Mutations in a nanobody designed against uridylate kinase

The target is uridylate kinase from Dikarya: MSIDSKPVPKDISVIFVLGGPGVGKGTQCARMVKDYGFVHLSAGDLLRAEQNRKGSEFGELIKKYIAEGLIVPQEITIQLLKNAILEHYYTKETSKQSKKFLVDGFPRKMDQAITFEKEITPSKVVLFFDCSEDIMLTRLMERAKTSGREDDNIESIKKRFKTFVETSMPVVEYFEKMDKVVKIDCAKSVDEVYEEVKAALKNYE

The starting nanobody, numbered sequentially along its chain: QLQLVESGGGLVQAGGSMRLSCAASRNIEDYSMGWHRQAPGKQRELVAKIVAGFTQYADSVKGRFTISRDNTKNTVYLQMNSLKVEDTAVYYCAAVLLGGTERYWGQGTQVTVSS

This is the structural model for those sequences.
């Protein structure tokens, strides 16, 4: 029997990890995995792995969308996340099997959020790594003054923040209406941000 | 309908401690629970919330206030330490059913911190 024909388990916990470009979500997720035993699922990593997998049903389509700068259709991304959850759940055979998942870099659009929660499982909580564009731009401007070379990166950073605000902030607002969002101030050092993550998780365990 | 009743407010000297309680009329296990406050002439603001065991605090109360819940008593607590005059407000308990958007409010309890 194929793994992807098995039922989605009802005893898992999914935590969405959201935040703007360059906030360091991956570093924080890696620490959470180490300290709390979460399974880290990066949507970007799953897409890149599938893009390169020999025999992939979706590989050529993913390559085309990424080459054209387009967001991969939600059905593909959700299927990859589902497959990863099912593979972990049904093929791990130890008392160390984690049923707690950090889903990083997803959802990035409202249709993804609605469909994932309907077809897979409602999220338990959304961790939002909150770092204002002004703070990130200020830090980059200070570095650029000492280097003298970084002016063209400012426009790229502004574009990425604008895209994040237009496409992903509606997702955060949707979950905020459900009171599911826990905000982590990421305008601090990596260690200080992780102290806030630990404080937020204090009662989860 | 879910009913929420706050208690434990009153007058306290700056630097003191106080514990607020919020009793719910039914099981709260499937609810996001939180405390909000409203000072005179100010908008109501989040103080603390607990969502599936995750907590968030307003910056002004971090390290001083602790939210906790006891599902067996259908009760949520706010332990407030190192109180400041700026903490003076009406404190409201709030609840949202997991997966819903309707917020239930208590009647509020006055906390007054004197210098």
């Amino acid at each position: 029997m194929s793994i992807d024909s098995k039922p989605v388990p009802k005893d898992i916990s999914v935590i969405f990890v959201l935040g703007g470009p360059g906030v360091g979500k991956g570093t924080q997720c890696a620490r959470m995995v180490k300290d709390y035993g979460f399974v880290h699922l990066s949507a970007g990593d799953l897409l890149r792995a599938e893009q390169n997998r020999k025999g992939s049903e979706f590989g050529e389509l993913i390559k085309k969308y990424i080459a054209e700068g387009l967001i991969v259709p939600q059905e593909i991304t959700i299927q990859l996340l589902k497959n990863a959850i099912l593979e972990h759940y049904y093929t791990k055979e130890t008392s160390k099997q984690s049923k707690k998942f950090l889903v990083d870099g997803f959802p990035r659009k409202m249709d993804q959020a609605i469909t994932f929660e309907k077809e897979i499982t409602p999220s338990k909580v959304v961790l939002f790594f909150d770092c204002s564009e002004d703070i990130m731009l200020t830090r980059l401007m200070e570095r650029a003054k000492t280097s003298g070379r970084e002016d063209d990166n400012i426009e790229s950073i502004k574009k990425r923040f604008k895209t994040f605000v237009e496409t992903s902030m509606p997702v955060v607002e949707y979950f905020e209406k459900m009171d599911k969002v826990v905000k982590i101030d990421c305008a601090k050092s990596v260690d200080e941000v992780y102290e806030e993550v630990k404080a937020a998780l204090k009662n989860y365990e | 309908q879910l009913q929420l009743v706050e208690s434990g407010g009153g007058l306290v000297q700056a630097g003191g401690s106080m514990r607020l309680s919020c009793a719910a009329s039914r099981n709260i296990e499937d609810y996001s629970m939180g405390w909000h406050r409203q000072a005179p002439g100010k908008q109501r603001e989040l103080v603390a919330k607990i969502v599936a065991g995750f907590t968030q605090y307003a910056d002004s109360v971090k390290g001083r206030f602790t939210i906790s819940r006891d599902n067996t008593k259908n009760t949520v607590y706010l332990q407030m330490n190192s109180l400041k005059v700026e903490d003076t407000a009406v404190y409201y308990c709030a609840a949202v059913l997991l997966g819903g958007t309707e917020r239930y409010w208590g009647q509020g309890t006055q906390v007054t911190v004197s210098s």

All structures and outcomes here are computational predictions, judged at the binding interface rather than measured.

Q: Is Q56D/G100F positive, negative or null for predicted affinity?

A: Strongly negative, most likely. The binder's Gln56, in CDR2, rests against target Val182 and Lys183 and hydrogen-bonds to the Lys183 backbone, while Gly100 in CDR3 only grazes target Lys177 and Met178. The variant cannot be placed reliably on the target. Losing the glutamine's contacts is a plausible cause, though the bulky phenylalanine may contribute.

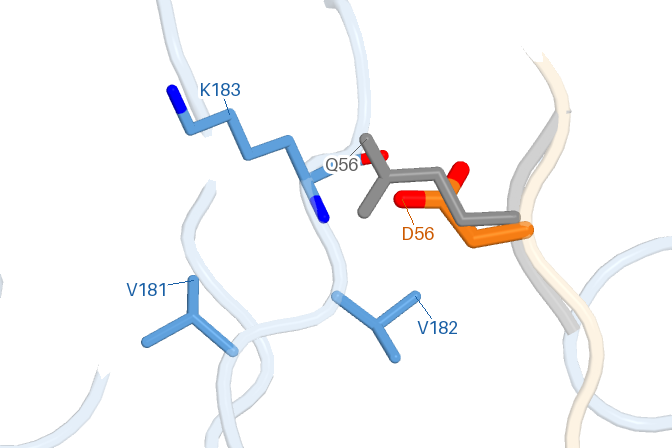
Q56D laid onto the earlier design's pose, with the old side chain gray, the new one orange, and target Val181, Val182 and Lys183 blue. Each close-up shows one of several predicted models, with close polar atoms joined by dashes; the text follows the consensus of the predictions, so the two can differ.

Q: What happens to binding when the nanobody carries G53D?

A: Predicted binding deteriorates sharply, and no dependable pose emerges. The backbone of binder Gly53 hydrogen-bonds to that of target Tyr204. This close approach may leave little room for a side chain.

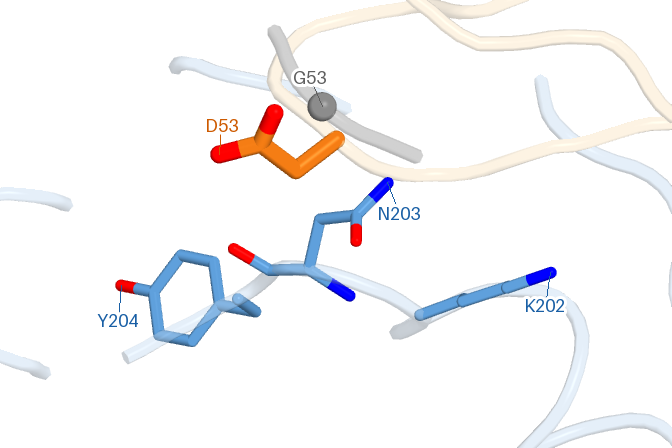
G53D beside target Lys202, Asn203 and Tyr204.

Q: Label T55I/Q56S as a gain, a loss or neutral for binding.

A: A large predicted loss, with the pose uncertain. Binder Thr55 hydrogen-bonds to the target backbone at Ala199 and Ala200. Isoleucine lacks its hydroxyl, and serine is probably too short to replace binder Gln56, so either change could be responsible.

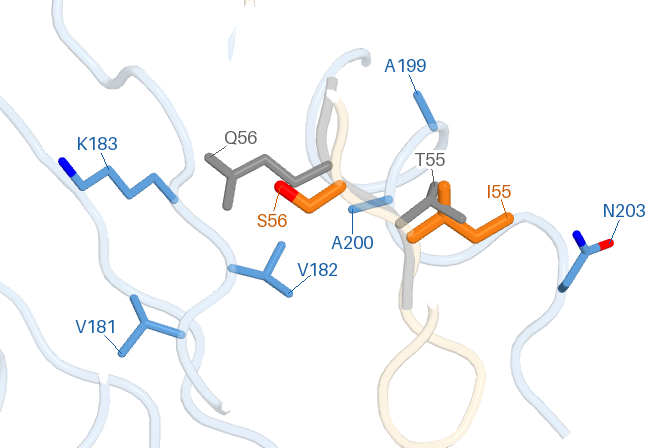
T55I/Q56S near target Val182, Lys183, Ala199 and Ala200.

Q: Rate Q56S/T101V as positive, negative or null for affinity.

A: Strongly negative in the prediction, which finds no convincing complex. Besides shortening binder residue 56, this trial takes the hydroxyl from Thr101, a CDR3 residue lying against target Lys177 and Met178. The two effects cannot be separated.

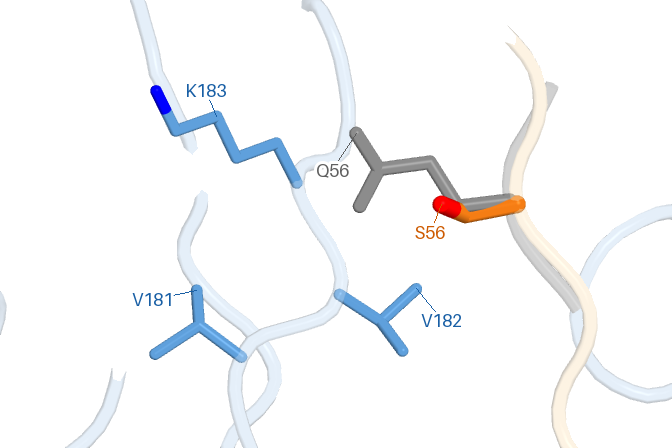
Q56S with target Val181, Val182 and Lys183.

Q: How does binding respond to S32A/Q56S?

A: It is predicted to deteriorate greatly, again without a reliable pose. Alanine cannot make the side-chain hydrogen bond from Ser32, in CDR1, to target Asp179. The recurrence of Q56S casts suspicion on that mutation too.

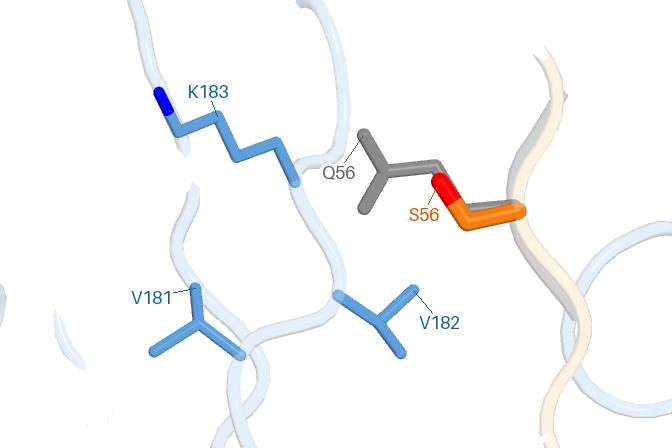
Q56S beside target residues Val181 to Lys183.

Q: Is V96L/L98K a gain, a loss or neutral for binding?

A: A predicted loss. Binder Val96 sits against target Asp179, and the longer leucine reaches Met178 as well. Binder residue 98 makes no consistent contact as either leucine or lysine. The contacts do not explain the decline.

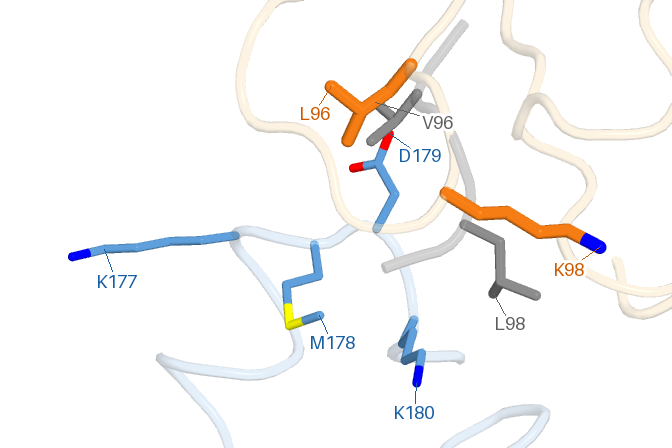
V96L/L98K with target Lys177, Met178, Asp179 and Lys180.

Q: Rate Q56S/R103K as positive, negative or null for predicted affinity.

A: Strongly negative, most likely, so the starting design remains the best so far. Binder Arg103 forms a salt bridge with target Asp179. Lysine keeps the charge, but with the variant's placement unresolved, the fate of that bridge is unknown. Q56S has now fared badly with four different partners, which suggests that the glutamine matters without isolating its effect.

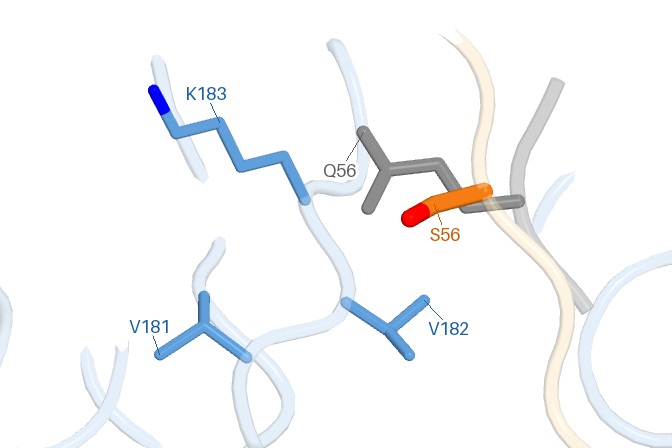
Q56S next to target Val181, Val182 and Lys183.

Q: What happens to binding when the nanobody carries F54V/L98H?

A: Predicted binding improves, and both mutations are carried forward. Binder Phe54 occupies a hydrophobic patch formed by target Ile15, Val125, Leu127, Val182, Ala200, Leu201 and Tyr204. Valine gives up Ile15 and Leu127 but keeps the rest, while binder His98 brushes target Lys124. The hydrogen bonds from binder Ser32 to target Asp179 and from binder Gly53 to target Tyr204 disappear. A compact hydrophobic side chain may settle into the patch more easily, but neither mutation can be credited alone.

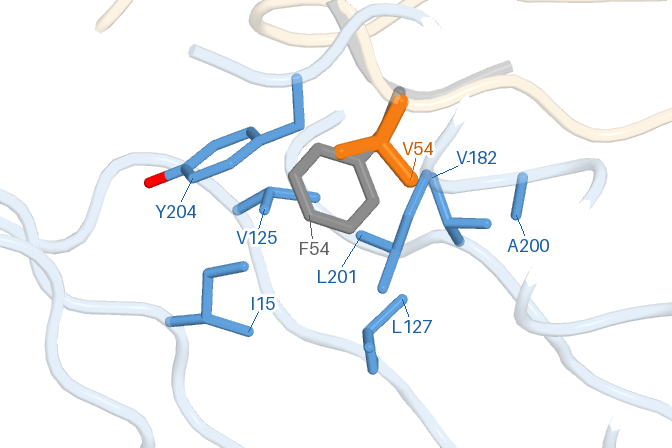
F54V among target Ile15, Val125, Leu127, Val182, Ala200, Leu201 and Tyr204.

Q: Label G53D/G99A as a gain, a loss or neutral against the best design so far.

A: Neutral for predicted binding, and neither mutation is kept. Binder Asp53, like the glycine, only skims target Ala200, Asn203 and Tyr204. Binder residue 99 loses a faint contact with target Met178 as binder Val96 gains a contact there. Aspartate may be tolerated now because the backbone hydrogen bond at position 53 is already gone.

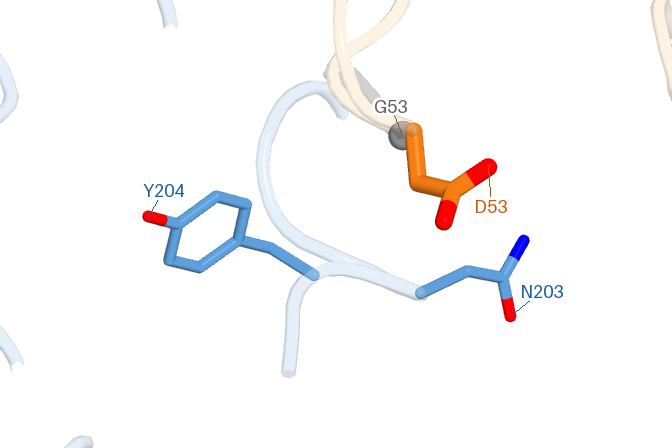
G53D near target Asn203 and Tyr204.

Q: Is G53L/Q56I positive, negative or null for affinity?

A: It is predicted to be strongly negative, with no trustworthy pose. Leucine adds bulk where binder Gly53 meets the target only lightly. Isoleucine could offer hydrophobic contact in place of binder Gln56, but its side chain cannot hydrogen-bond to the backbone of target Lys183, which may be the greater cost.

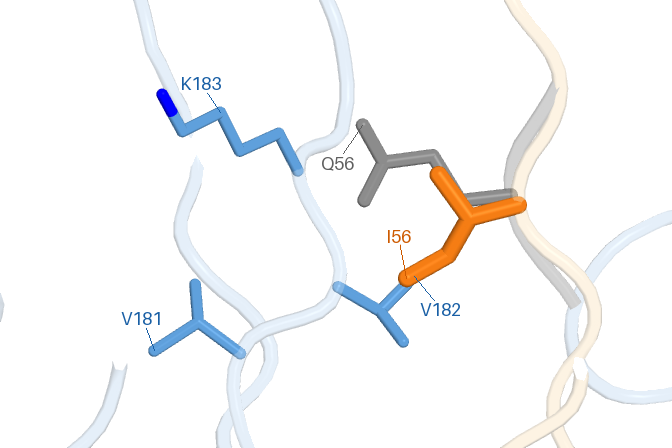
Q56I laid onto the earlier design's pose, beside target Val181, Val182 and Lys183.

Q: What does V96I/T101V do to binding?

A: Predicted binding deteriorates. Binder Ile96 keeps target Asp179 and adds Met178, but binder Val101 loses the threonine's contact with Lys177 and scarcely reaches Met178. Binder Ser32 also slips away from Asp179. These losses may outweigh the added contact, and both trials that enlarge residue 96 fare worse, although each carries a second mutation.

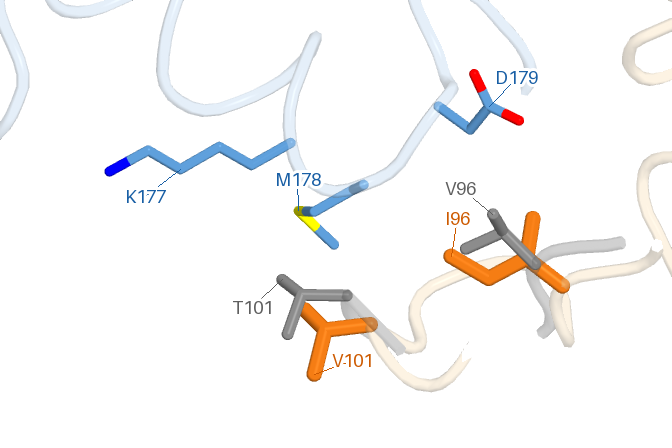
V96I/T101V with target Lys177, Met178 and Asp179.

Q: Label G53D alone, made on the best design so far, as a gain, a loss or neutral.

A: Neutral in the prediction, and it is not kept. The aspartate leans on target Asn203 without evident benefit. The same mutation is very damaging in the starting design, so its effect appears to depend on whether F54V/L98H is present.

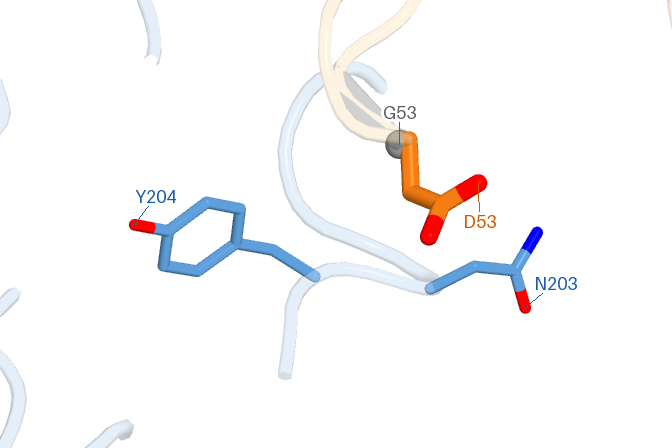
G53D alongside target Asn203 and Tyr204.

Q: Rate V51F/T55Y as positive, negative or null for predicted affinity.

A: Strongly negative, most likely, and the complex cannot be modelled with confidence. Binder Val51 nestles against target Val125, Lys180 and Val182, while binder Thr55 hydrogen-bonds to the target helix at Ala199 and Ala200. Aromatic rings may crowd these close contacts, though the blame cannot be divided.

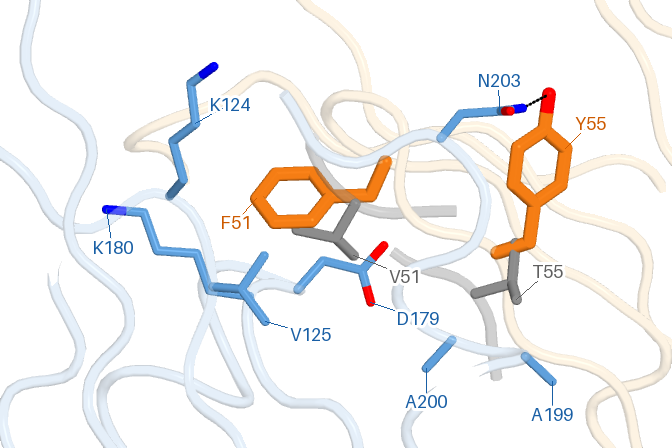
V51F/T55Y near target Val125, Lys180, Ala199 and Ala200.

Q: What happens to binding when G99A is the only new mutation?

A: Predicted binding stays about level, so the glycine remains. Either residue makes only glancing contact with target Met178. Binder Val96 again gains a contact with that methionine, to little apparent effect.

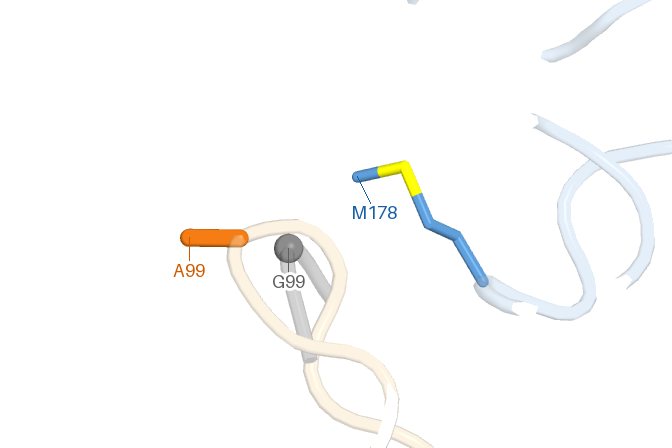
G99A beside target Met178.

Q: Is G53R/G100V a gain, a loss or neutral for binding?

A: A large predicted loss, with no settled pose. Both binder glycines touch the target lightly, Gly53 around Asn203 and Gly100 at Lys177 and Met178. Larger residues could clash or restrict the shapes of the loops, and either mutation might be responsible.

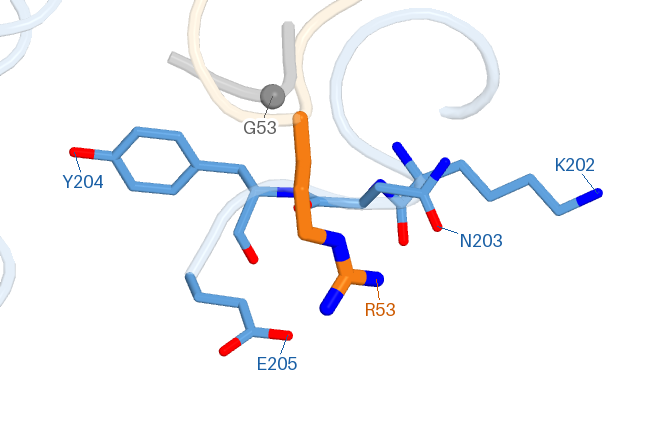
G53R laid onto the earlier design's pose, with target Lys202, Asn203, Tyr204 and Glu205.

Q: Rate V54Y as positive, negative or null for predicted affinity.

A: Strongly negative, most likely, and no credible pose is found. Binder Val54 sits among target Val125, Val182, Ala200, Leu201 and Tyr204. The starting design accommodates phenylalanine here, so a ring alone is unlikely to explain the collapse. Tyrosine's hydroxyl adds length and polarity, and may find neither room nor a hydrogen-bond partner in this hydrophobic patch.

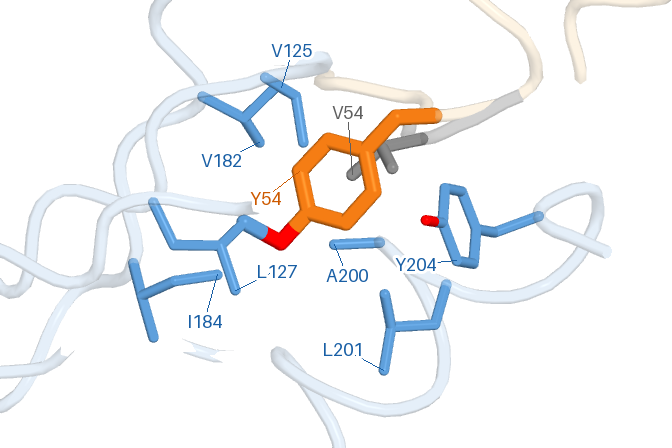
V54Y among target Val125, Leu127, Val182, Ile184, Ala200, Leu201 and Tyr204.

Q: What happens to binding when the nanobody carries L97E/G100S?

A: Predicted binding improves, and both mutations join the best design so far. Binder residue 97 has no lasting target contact before or after, and binder Ser100 grazes target Lys177 and Met178 just as glycine does. The contacts offer no explanation. A more polar, more negative CDR3 might suit this lysine-rich surface, but that is conjecture.

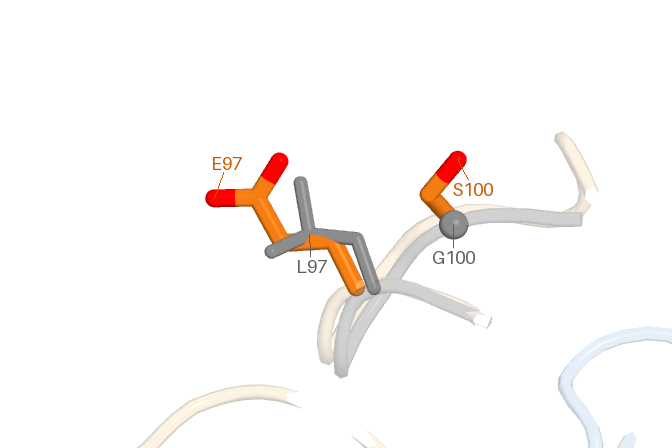
L97E/G100S, with no target residue close enough to be drawn.

Q: Is G99A, added to the design carrying L97E/G100S, a gain, a loss or neutral for binding?

A: A predicted gain, and the mutation is kept. Binder residue 99 loses its slight contact with target Met178, but other contacts shift. Binder Ser32 gains a hydrogen bond to the Met178 backbone, binder His98 settles against that methionine, and binder Lys49 meets target Val182 as binder Val51 leaves it. With its new neighbours, alanine may favor a loop shape that seats the nanobody better.

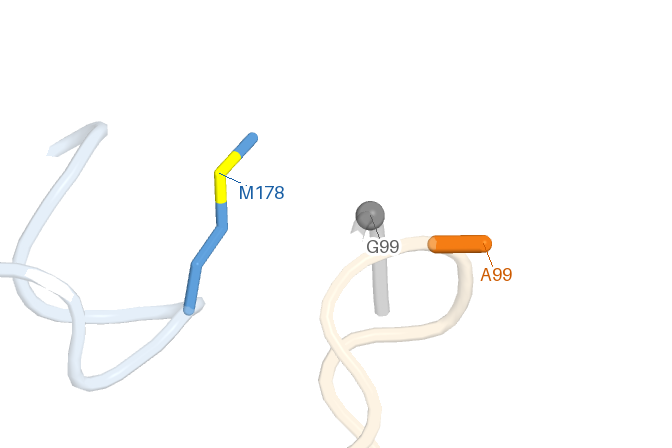
G99A near target Met178.

The best design overall carries F54V/L97E/L98H/G99A/G100S and is predicted to bind far better than the start, with a confidently modelled interface: QLQLVESGGGLVQAGGSMRLSCAASRNIEDYSMGWHRQAPGKQRELVAKIVAGVTQYADSVKGRFTISRDNTKNTVYLQMNSLKVEDTAVYYCAAVEHASTERYWGQGTQVTVSS

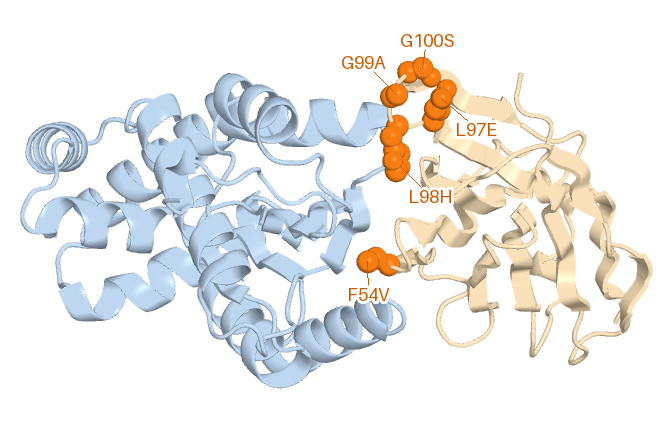
The whole final complex, with the target pale blue, the binder pale orange, and the side chains that differ from the start as orange spheres.

Against this target, the predictions favor a compact hydrophobic side chain at binder position 54, in the patch around target Val125, Val182 and Leu201, with binder Val51 alongside. They also favor keeping binder Thr55 and Gln56, which hydrogen-bond to the target backbone. Target Asp179 is the polar hub, met by salt bridges from binder Lys49 and Arg103 and by the small Ser32 and Val96, while binder Lys62 pairs with target Glu196. In CDR3, His98 and Thr101 lie against target Met178, and Ala99 helps only once L97E/G100S is present.

The predictions argue against tyrosine at binder position 54. On the weaker evidence of paired mutations, they also disfavor replacing Gln56, enlarging Val96, placing aromatic rings at 51 and 55, and putting bulky residues at 53 or 100.